The target is a YcgL domain-containing protein from Gammaproteobacteria.

Target sequence: MNCYVYKGAKKDDYYLFLPDEFEESAPPAALPEVILQLLGELSLVVEVELTADRKLPQADVSQVIGDIQSQGFYLQMPKKDMRAEEAQYFN

Starting minibinder: SLEAREAAIMEEAREVLKGVSDEILEAVAMLIIDFIKGAKTDEEAYERLKEMLREAGQSEEEQERNARIFLRYAKMEAEKIMRRLAAQ

The two are predicted to dock like this:
């Protein structure tokens, strides 16, 4: 499966994986408005081919493929790191 | 009409969404996905939204009103997605 990875102008480390490319001024009608508000203006970062054995740094490929097939997109959000805050508190 | 109803739901939600934190926007986005996957009931979603709105400092009346607006909106977006995919 080919997918197109977009980055939003408002959020670093958030990525949107789509099955089709679109022009930045005309985002696909299938995307919920709240996702567009969260991410801001979308820019294409890379086109990748997803296969069952492809390794992604921050995502499970089978989940990405499943989400694209079942909802038309996959939204990748960064993990929150609570350990750094706890270390400062207990120091 | 369905289109008119969806437009009204969208307009009401858009006004409230402009006034909330990114954390709440993320929660509403994830709720749409939860509904597509059947992972949450309406009641679970409503109570989660109220909790987040309370933590953001909204009054109980605002929590109830805005959680209802977001719930209707998230269900509408999930239904739109499922309808489009079923037509493919």
């Amino acid at each position: 499966m080919n997918c197109y990875v977009y980055k939003g102008a408002k959020k670093d480390d958030y990525y949107l994986f789509l099955p089709d490319e679109f022009e930045e001024s005309a985002p696909p009608a299938a995307l919920p408005e709240v996702i567009l508000q969260l991410l801001g203006e979308l820019s294409l970062v890379v086109e990748v081919e997803l296969t069952a054995d492809r390794k992604l740094p921050q995502a499970d490929v089978s989940q990405v493929i499943g989400d694209i097939q079942s909802q038309g997109f996959y939204l990748q959000m960064p993990k929150k790191d609570m350990r750094a805050e706890e270390a400062q508190y207990f120091n | 009409s369905l289109e008119a109803r969806e437009a009204a739901i969208m307009e009401e939600a858009r006004e409230v969404l402009k006034g909330v934190s990114d954390e709440i926007l993320e929660a509403v986005a994830m709720l749409i996905i939860d509904f597509i996957k059947g992972a949450k009931t309406d009641e679970e979603a409503y109570e989660r939204l109220k909790e987040m709105l309370r933590e953001a400092g909204q009054s109980e009346e605002e929590q109830e009103r805005n959680a209802r607006i977001f719930l209707r909106y998230a269900k509408m977006e999930a239904e739109k997605i499922m309808r489009r995919l079923a037509a493919q």

Every complex described here is a model, and every binding outcome is a prediction drawn from those models rather than a measurement.

## Mutant 1: E26G, K37E

In helix 2, binder Glu26 hydrogen-bonds to target Tyr14 and rests against Leu38 and Met77, while binder Lys37 forms a salt bridge with target Asp67. The pair is predicted to be very harmful, so the starting sequence remains the working design. No reliable pose emerges. Glycine removes a side chain and may loosen the helix, and the reversed charge could repel target Asp67.

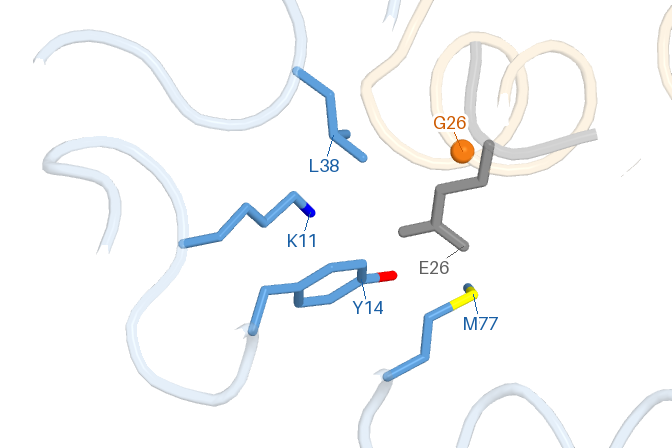
E26G near target Tyr14, Leu38 and Met77, with the old side chain gray, the new one orange and target residues blue. These views use one predicted model apiece and draw its polar contacts as dashes; the description keeps to bonds found in a majority of the models.

## Mutant 2: A27Q, A29Y, M30F

Also in helix 2, binder Ala27 has no stable contact, Ala29 grazes target Val34 and Ile35, and Met30 lies against target Met77. This combination is predicted to be helpful and becomes the working design. Binder Tyr29 reaches target Ile35, Leu75 and Met77, Phe30 keeps the Met77 contact, and Gln27 stays uninvolved. The rings probably cover this hydrophobic patch better, though no mutation is tested alone.

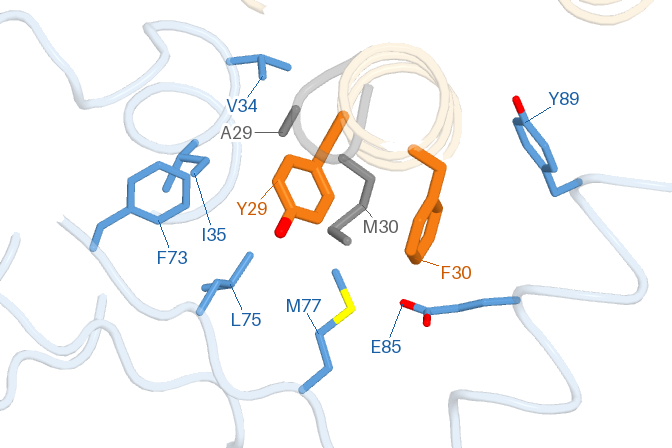
A29Y and M30F beside target Val34, Ile35, Leu75 and Met77.

## Mutant 3: M10N, I24N, K37Y

Binder Met10, in helix 1, leans on target Glu33; Ile24 and Lys37 have no persistent partner in the working design. Together the mutations are predicted to be strongly harmful. Binder Tyr37 finds target Tyr89, but Asn10 only brushes Glu33 and Asn24 makes no lasting contact. Binder Glu26 and Glu77 lose hydrogen bonds to the target, suggesting a wider disturbance.

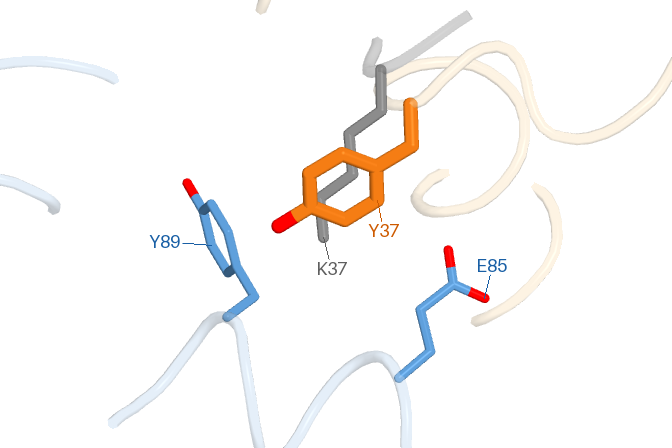
K37Y with target Glu85 and Tyr89.

## Mutant 4: K18Y, E77M

Binder Lys18 skims target Gln37. Binder Glu77, in helix 4, sits against target Pro32 and hydrogen-bonds to the Glu33 backbone. The change is predicted to be very harmful, and the complex cannot be modeled with confidence. Methionine cannot replace that hydrogen bond, a plausible cause, although Tyr18 may contribute.

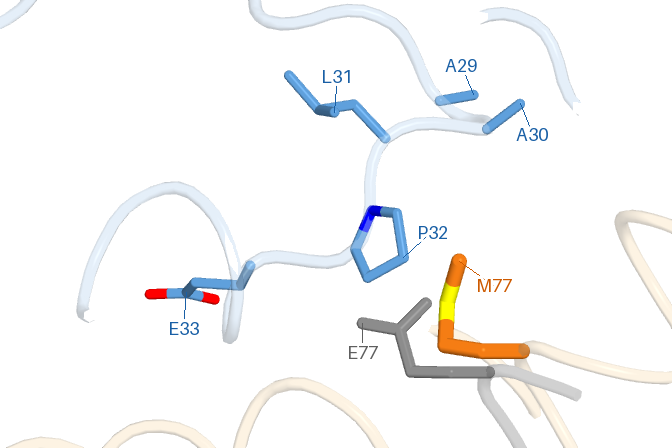
E77M beside target Ala29 through Glu33.

## Mutant 5: L17F, L85I

Binder Leu17, in helix 1, makes glancing contact with target Glu33, Val34 and Gln37, and binder Leu85, in helix 4, touches target Ser70. These mutations are predicted to be helpful, and both enter the working design. Binder Phe17 settles against target Val34 and Gln37, while Ile85 retains Ser70. The larger ring may close a gap, but its effect cannot be separated from that of Ile85.

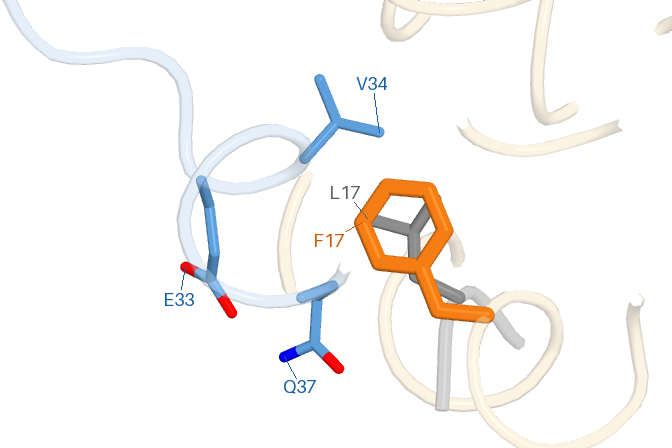
L17F against target Glu33, Val34 and Gln37.

## Mutant 6: M10N, E51K

Binder Met10 contacts target Glu33, whereas Glu51, in helix 3, has no regular partner on the target. This mutant is predicted to be harmful. Asn10 still touches target Glu33 and Lys51 remains unengaged, so local contacts explain little. Elsewhere, binder Ile81 leaves target Pro32 and Phe73, and binder Arg48 approaches the similarly charged target Arg83.

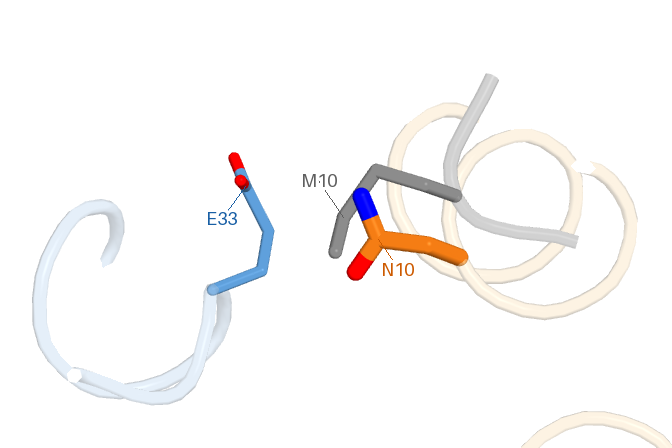
M10N next to target Glu33.

## Mutant 7: I33Q, K37Y

Binder Ile33 lightly touches target Arg83, and binder Lys37 holds its positive charge near that same arginine. Replacing both is predicted to be severely harmful, with no dependable pose. Any relief of repulsion seems insufficient, and the old contacts offer no clear explanation.

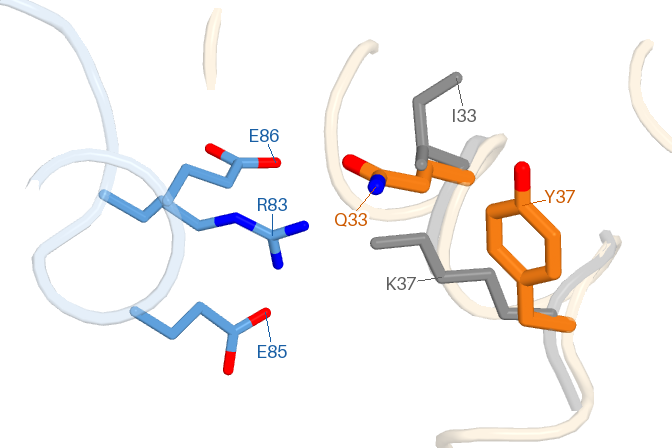
I33Q and K37Y, overlaid on the earlier pose, near target Arg83, Glu85 and Glu86.

## Mutant 8: I32L, R48K

Binder Ile32, in helix 2, rests on target Pro32; binder Arg48 has no consistent target contact. Although conservative, the swaps are predicted to be very harmful. The binding arrangement becomes uncertain. Isoleucine's branching may suit the proline ring, or Arg48 may support the binder's own fold.

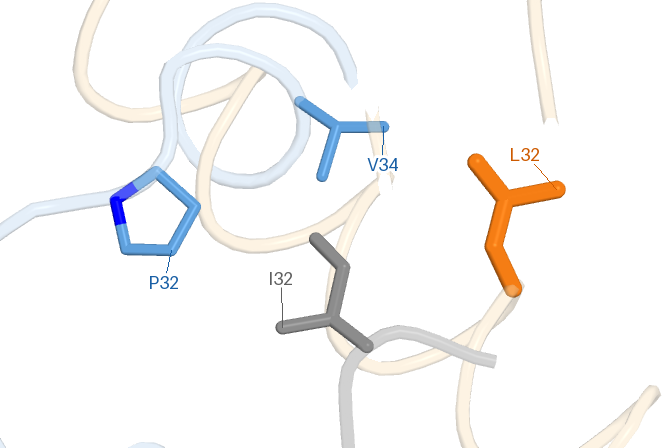
I32L, overlaid on the earlier pose, beside target Pro32 and Val34.

## Mutant 9: F30V, E77N, I85V

Binder Phe30 contacts target Met77 and Arg83, Glu77 engages target Pro32 and the Glu33 backbone, and Ile85 meets target Ser70. Shortening all three is predicted to be highly harmful. The binder shifts, Val30 loses its partners, and Asn77 keeps target Pro32 without the hydrogen bond. Val85 still touches target Ser70, so insufficient reach at binder positions 30 and 77 is the likelier problem.

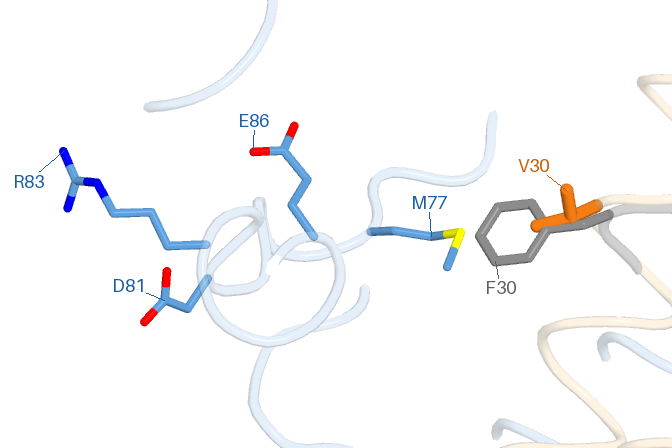
F30V near target Met77, Asp81, Arg83 and Glu86.

## Mutant 10: L25S, E77V, R84Y

Binder Leu25 nestles among target Val34, Gln37 and Leu38. Binder Glu77 bonds to the target's Glu33 backbone, and Arg84 bonds to its Ser70 backbone while touching Gln71. The set is predicted to be very harmful. No trustworthy pose results, perhaps because hydrophobic packing and backbone recognition are disrupted together.

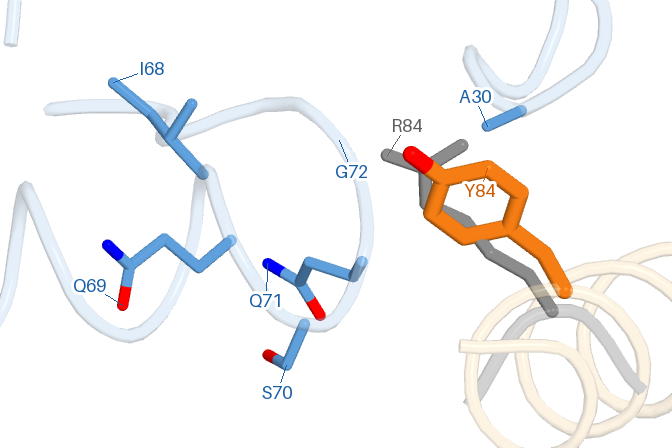
R84Y, overlaid on the earlier pose, beside target Ala30 and Ile68 through Gly72.

## Mutant 11: A8E, I24N

Neither binder Ala8, in helix 1, nor Ile24 holds a lasting target contact. The mutations are predicted to be strongly harmful. The binder adopts another pose, where Asn24 grazes target Gln71 and Phe73 and Glu8 remains unengaged. Since I24N also appears in mutant 3, Ile24 might stabilize the binder's fold, but the contacts cannot establish that.

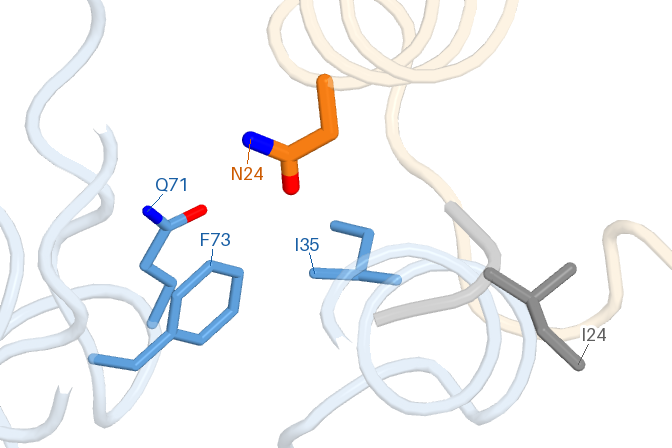
I24N, with the old binder overlaid on the new pose, near target Ile35, Gln71 and Phe73.

## Mutant 12: L31I, K37Y, I85K

Binder Leu31 has no stable target partner, Lys37 is near target Arg83, and Ile85 touches target Ser70. A very harmful effect is predicted. Tyr37 meets target Tyr89, Lys85 keeps Ser70, and Ile31 gains nothing, while binder Ile32 loses target Pro32. That loss may matter, and K37Y is common to mutants 3, 7 and 12, though always accompanied.

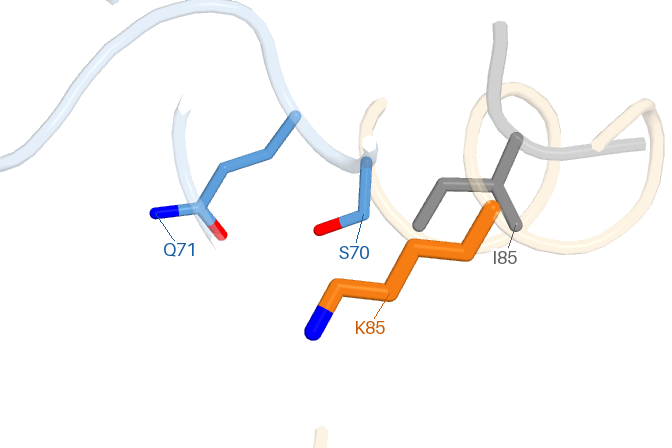
I85K beside target Ser70 and Gln71.

## Mutant 13: F30L, D34S

Binder Phe30 lies against target Met77 and Arg83. Binder Asp34 forms a salt bridge with that arginine, though it also sits near target Glu85. This pair is predicted to be severely harmful. In a different pose, Leu30 touches target Met77 and Ala84, and Ser34 hydrogen-bonds to target Lys11. Losing the ring and the charge may release the hold on target Arg83.

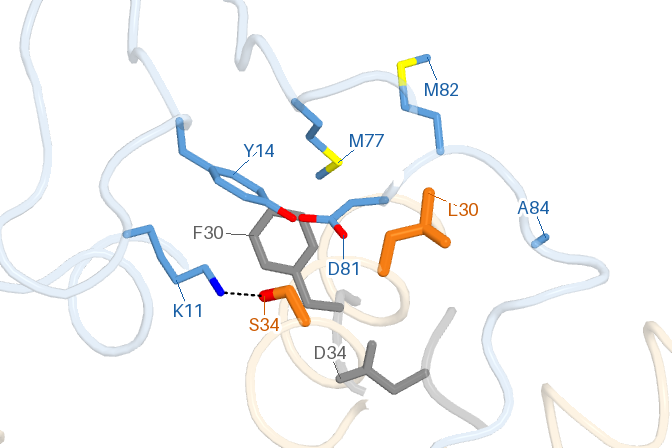
F30L and D34S, with the old binder overlaid on the new pose, near target Lys11, Met77 and Ala84.

## Mutant 14: F17N, Y29F, R84E

Binder Phe17 covers target Val34 and Gln37, Tyr29 contacts target Ile35 and Leu75, and Arg84 engages target Gln71 and the Ser70 backbone. The trio is predicted to be very harmful. Phe29 preserves its packing and adds target Phe73. Asn17 hydrogen-bonds to target Gln37 but abandons Val34, and Glu84 trades its partners for target Ala29, making these two the stronger suspects.

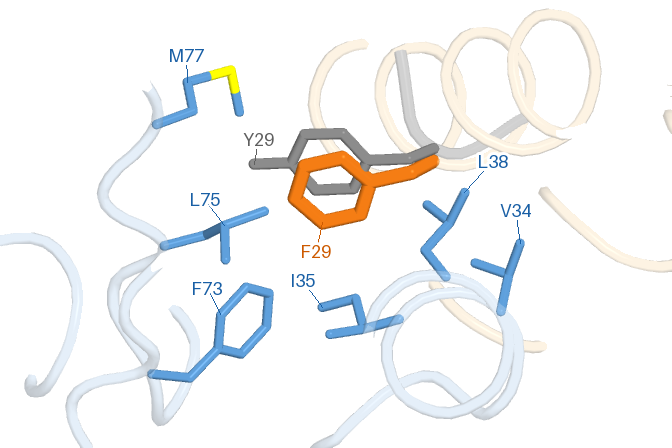
Y29F among target Ile35, Phe73 and Leu75.

## Mutant 15: Y29G, L53F

Binder Tyr29 rests on target Ile35 and Leu75; Leu53, in helix 3, has no regular target contact. The exchange is predicted to be highly harmful. The pose shifts, Gly29 merely brushes target Val34, and binder Asp34 loses its salt bridge to target Arg83. Glycine probably leaves a cavity, while Phe53, still unengaged, could disturb the binder's fold.

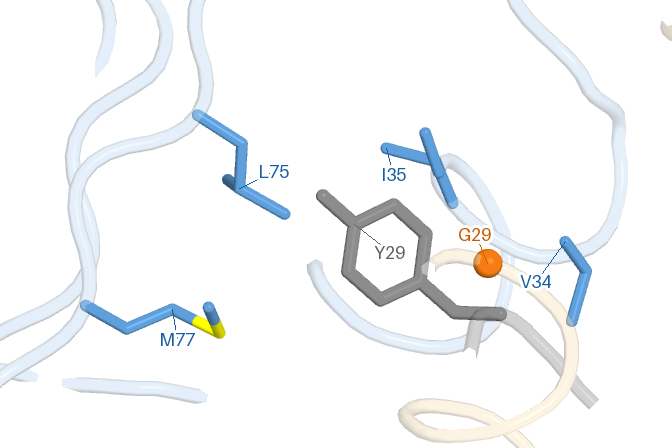
Y29G beside target Val34, Ile35, Leu75 and Met77.

## Mutant 16: F17L, Y29V, I85Q

Binder Phe17 contacts target Val34 and Gln37, Tyr29 contacts target Ile35 and Leu75, and Ile85 contacts target Ser70. These replacements are predicted to be very harmful. Leu17 makes a backbone hydrogen bond with target Gln37 but loses Val34. Val29 touches target Val34, Ile35 and Leu38 without reaching Leu75, and Gln85 adds target Gln71. The smaller side chains at 17 and 29 seem poor substitutes for rings.

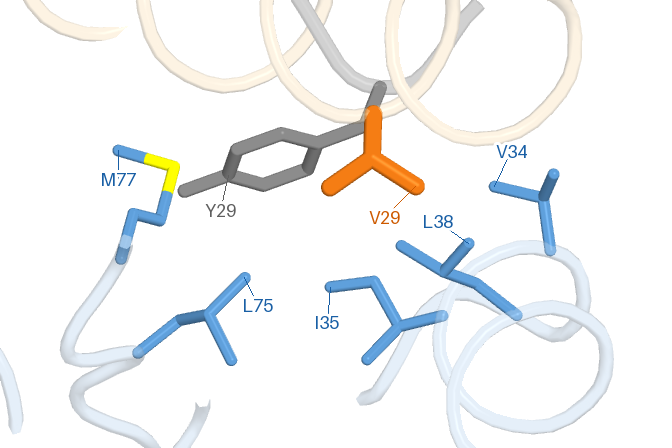
Y29V among target Val34, Ile35, Leu38 and Leu75.

## Mutant 17: I33L, E77R

Binder Ile33 grazes target Arg83, while Glu77 holds target Pro32 and the Glu33 backbone. The mutant is predicted to be strongly harmful. The binder docks differently, with Leu33 against target Glu86 and Arg77 lacking a stable partner. Arginine's side chain cannot accept a backbone hydrogen bond, which may explain part of the loss.

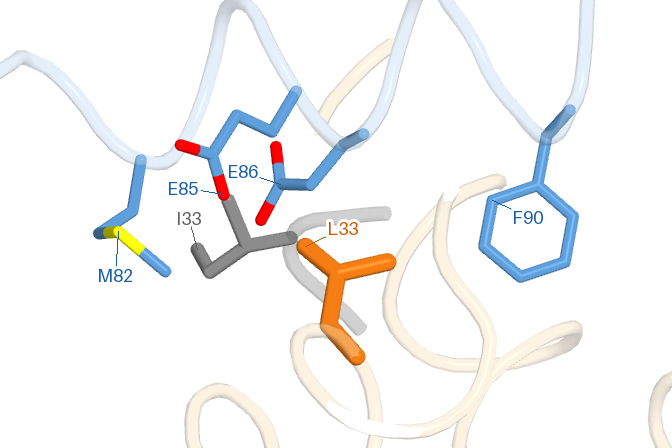
I33L, with the old binder overlaid on the new pose, near target Met82, Glu85, Glu86 and Phe90.

## The final design

Mutant 5 is the best overall, carrying A27Q, A29Y, M30F, L17F and L85I. It is predicted to bind far better than the start, with a confidently modeled interface.

Final sequence: SLEAREAAIMEEAREVFKGVSDEILEQVYFLIIDFIKGAKTDEEAYERLKEMLREAGQSEEEQERNARIFLRYAKMEAEKIMRRIAAQ

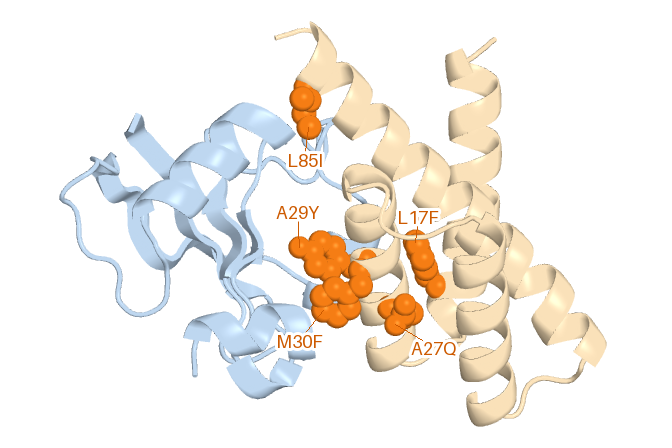
The final complex, with the target pale blue, the binder pale orange and side chains differing from the start as orange spheres.

## What the target wants

The predictions favor generous hydrophobic coverage of target Val34, Ile35, Leu38, Leu75 and Met77. The binder supplies aromatic rings at 17, 29 and 30, supported by Leu25 and Val28, while its Ile32 and Ile81 cover target Pro32.

Polar anchors surround this patch. Binder Tyr73 and Glu77 hydrogen-bond to the target backbone around Glu33, and Arg84 and Gln88 to the backbone around Ser70. Binder Arg14, Asp22, Glu26 and Asp34 pair with target Glu33, Lys10, Lys11 and Arg83, respectively.

The models disfavor mutants that shrink the rings, replace binder Glu77, or introduce Asn10, Asn24 or Tyr37, and even residues without target contacts may not be free to change. Because every mutant combines mutations, these preferences for individual positions remain inferences.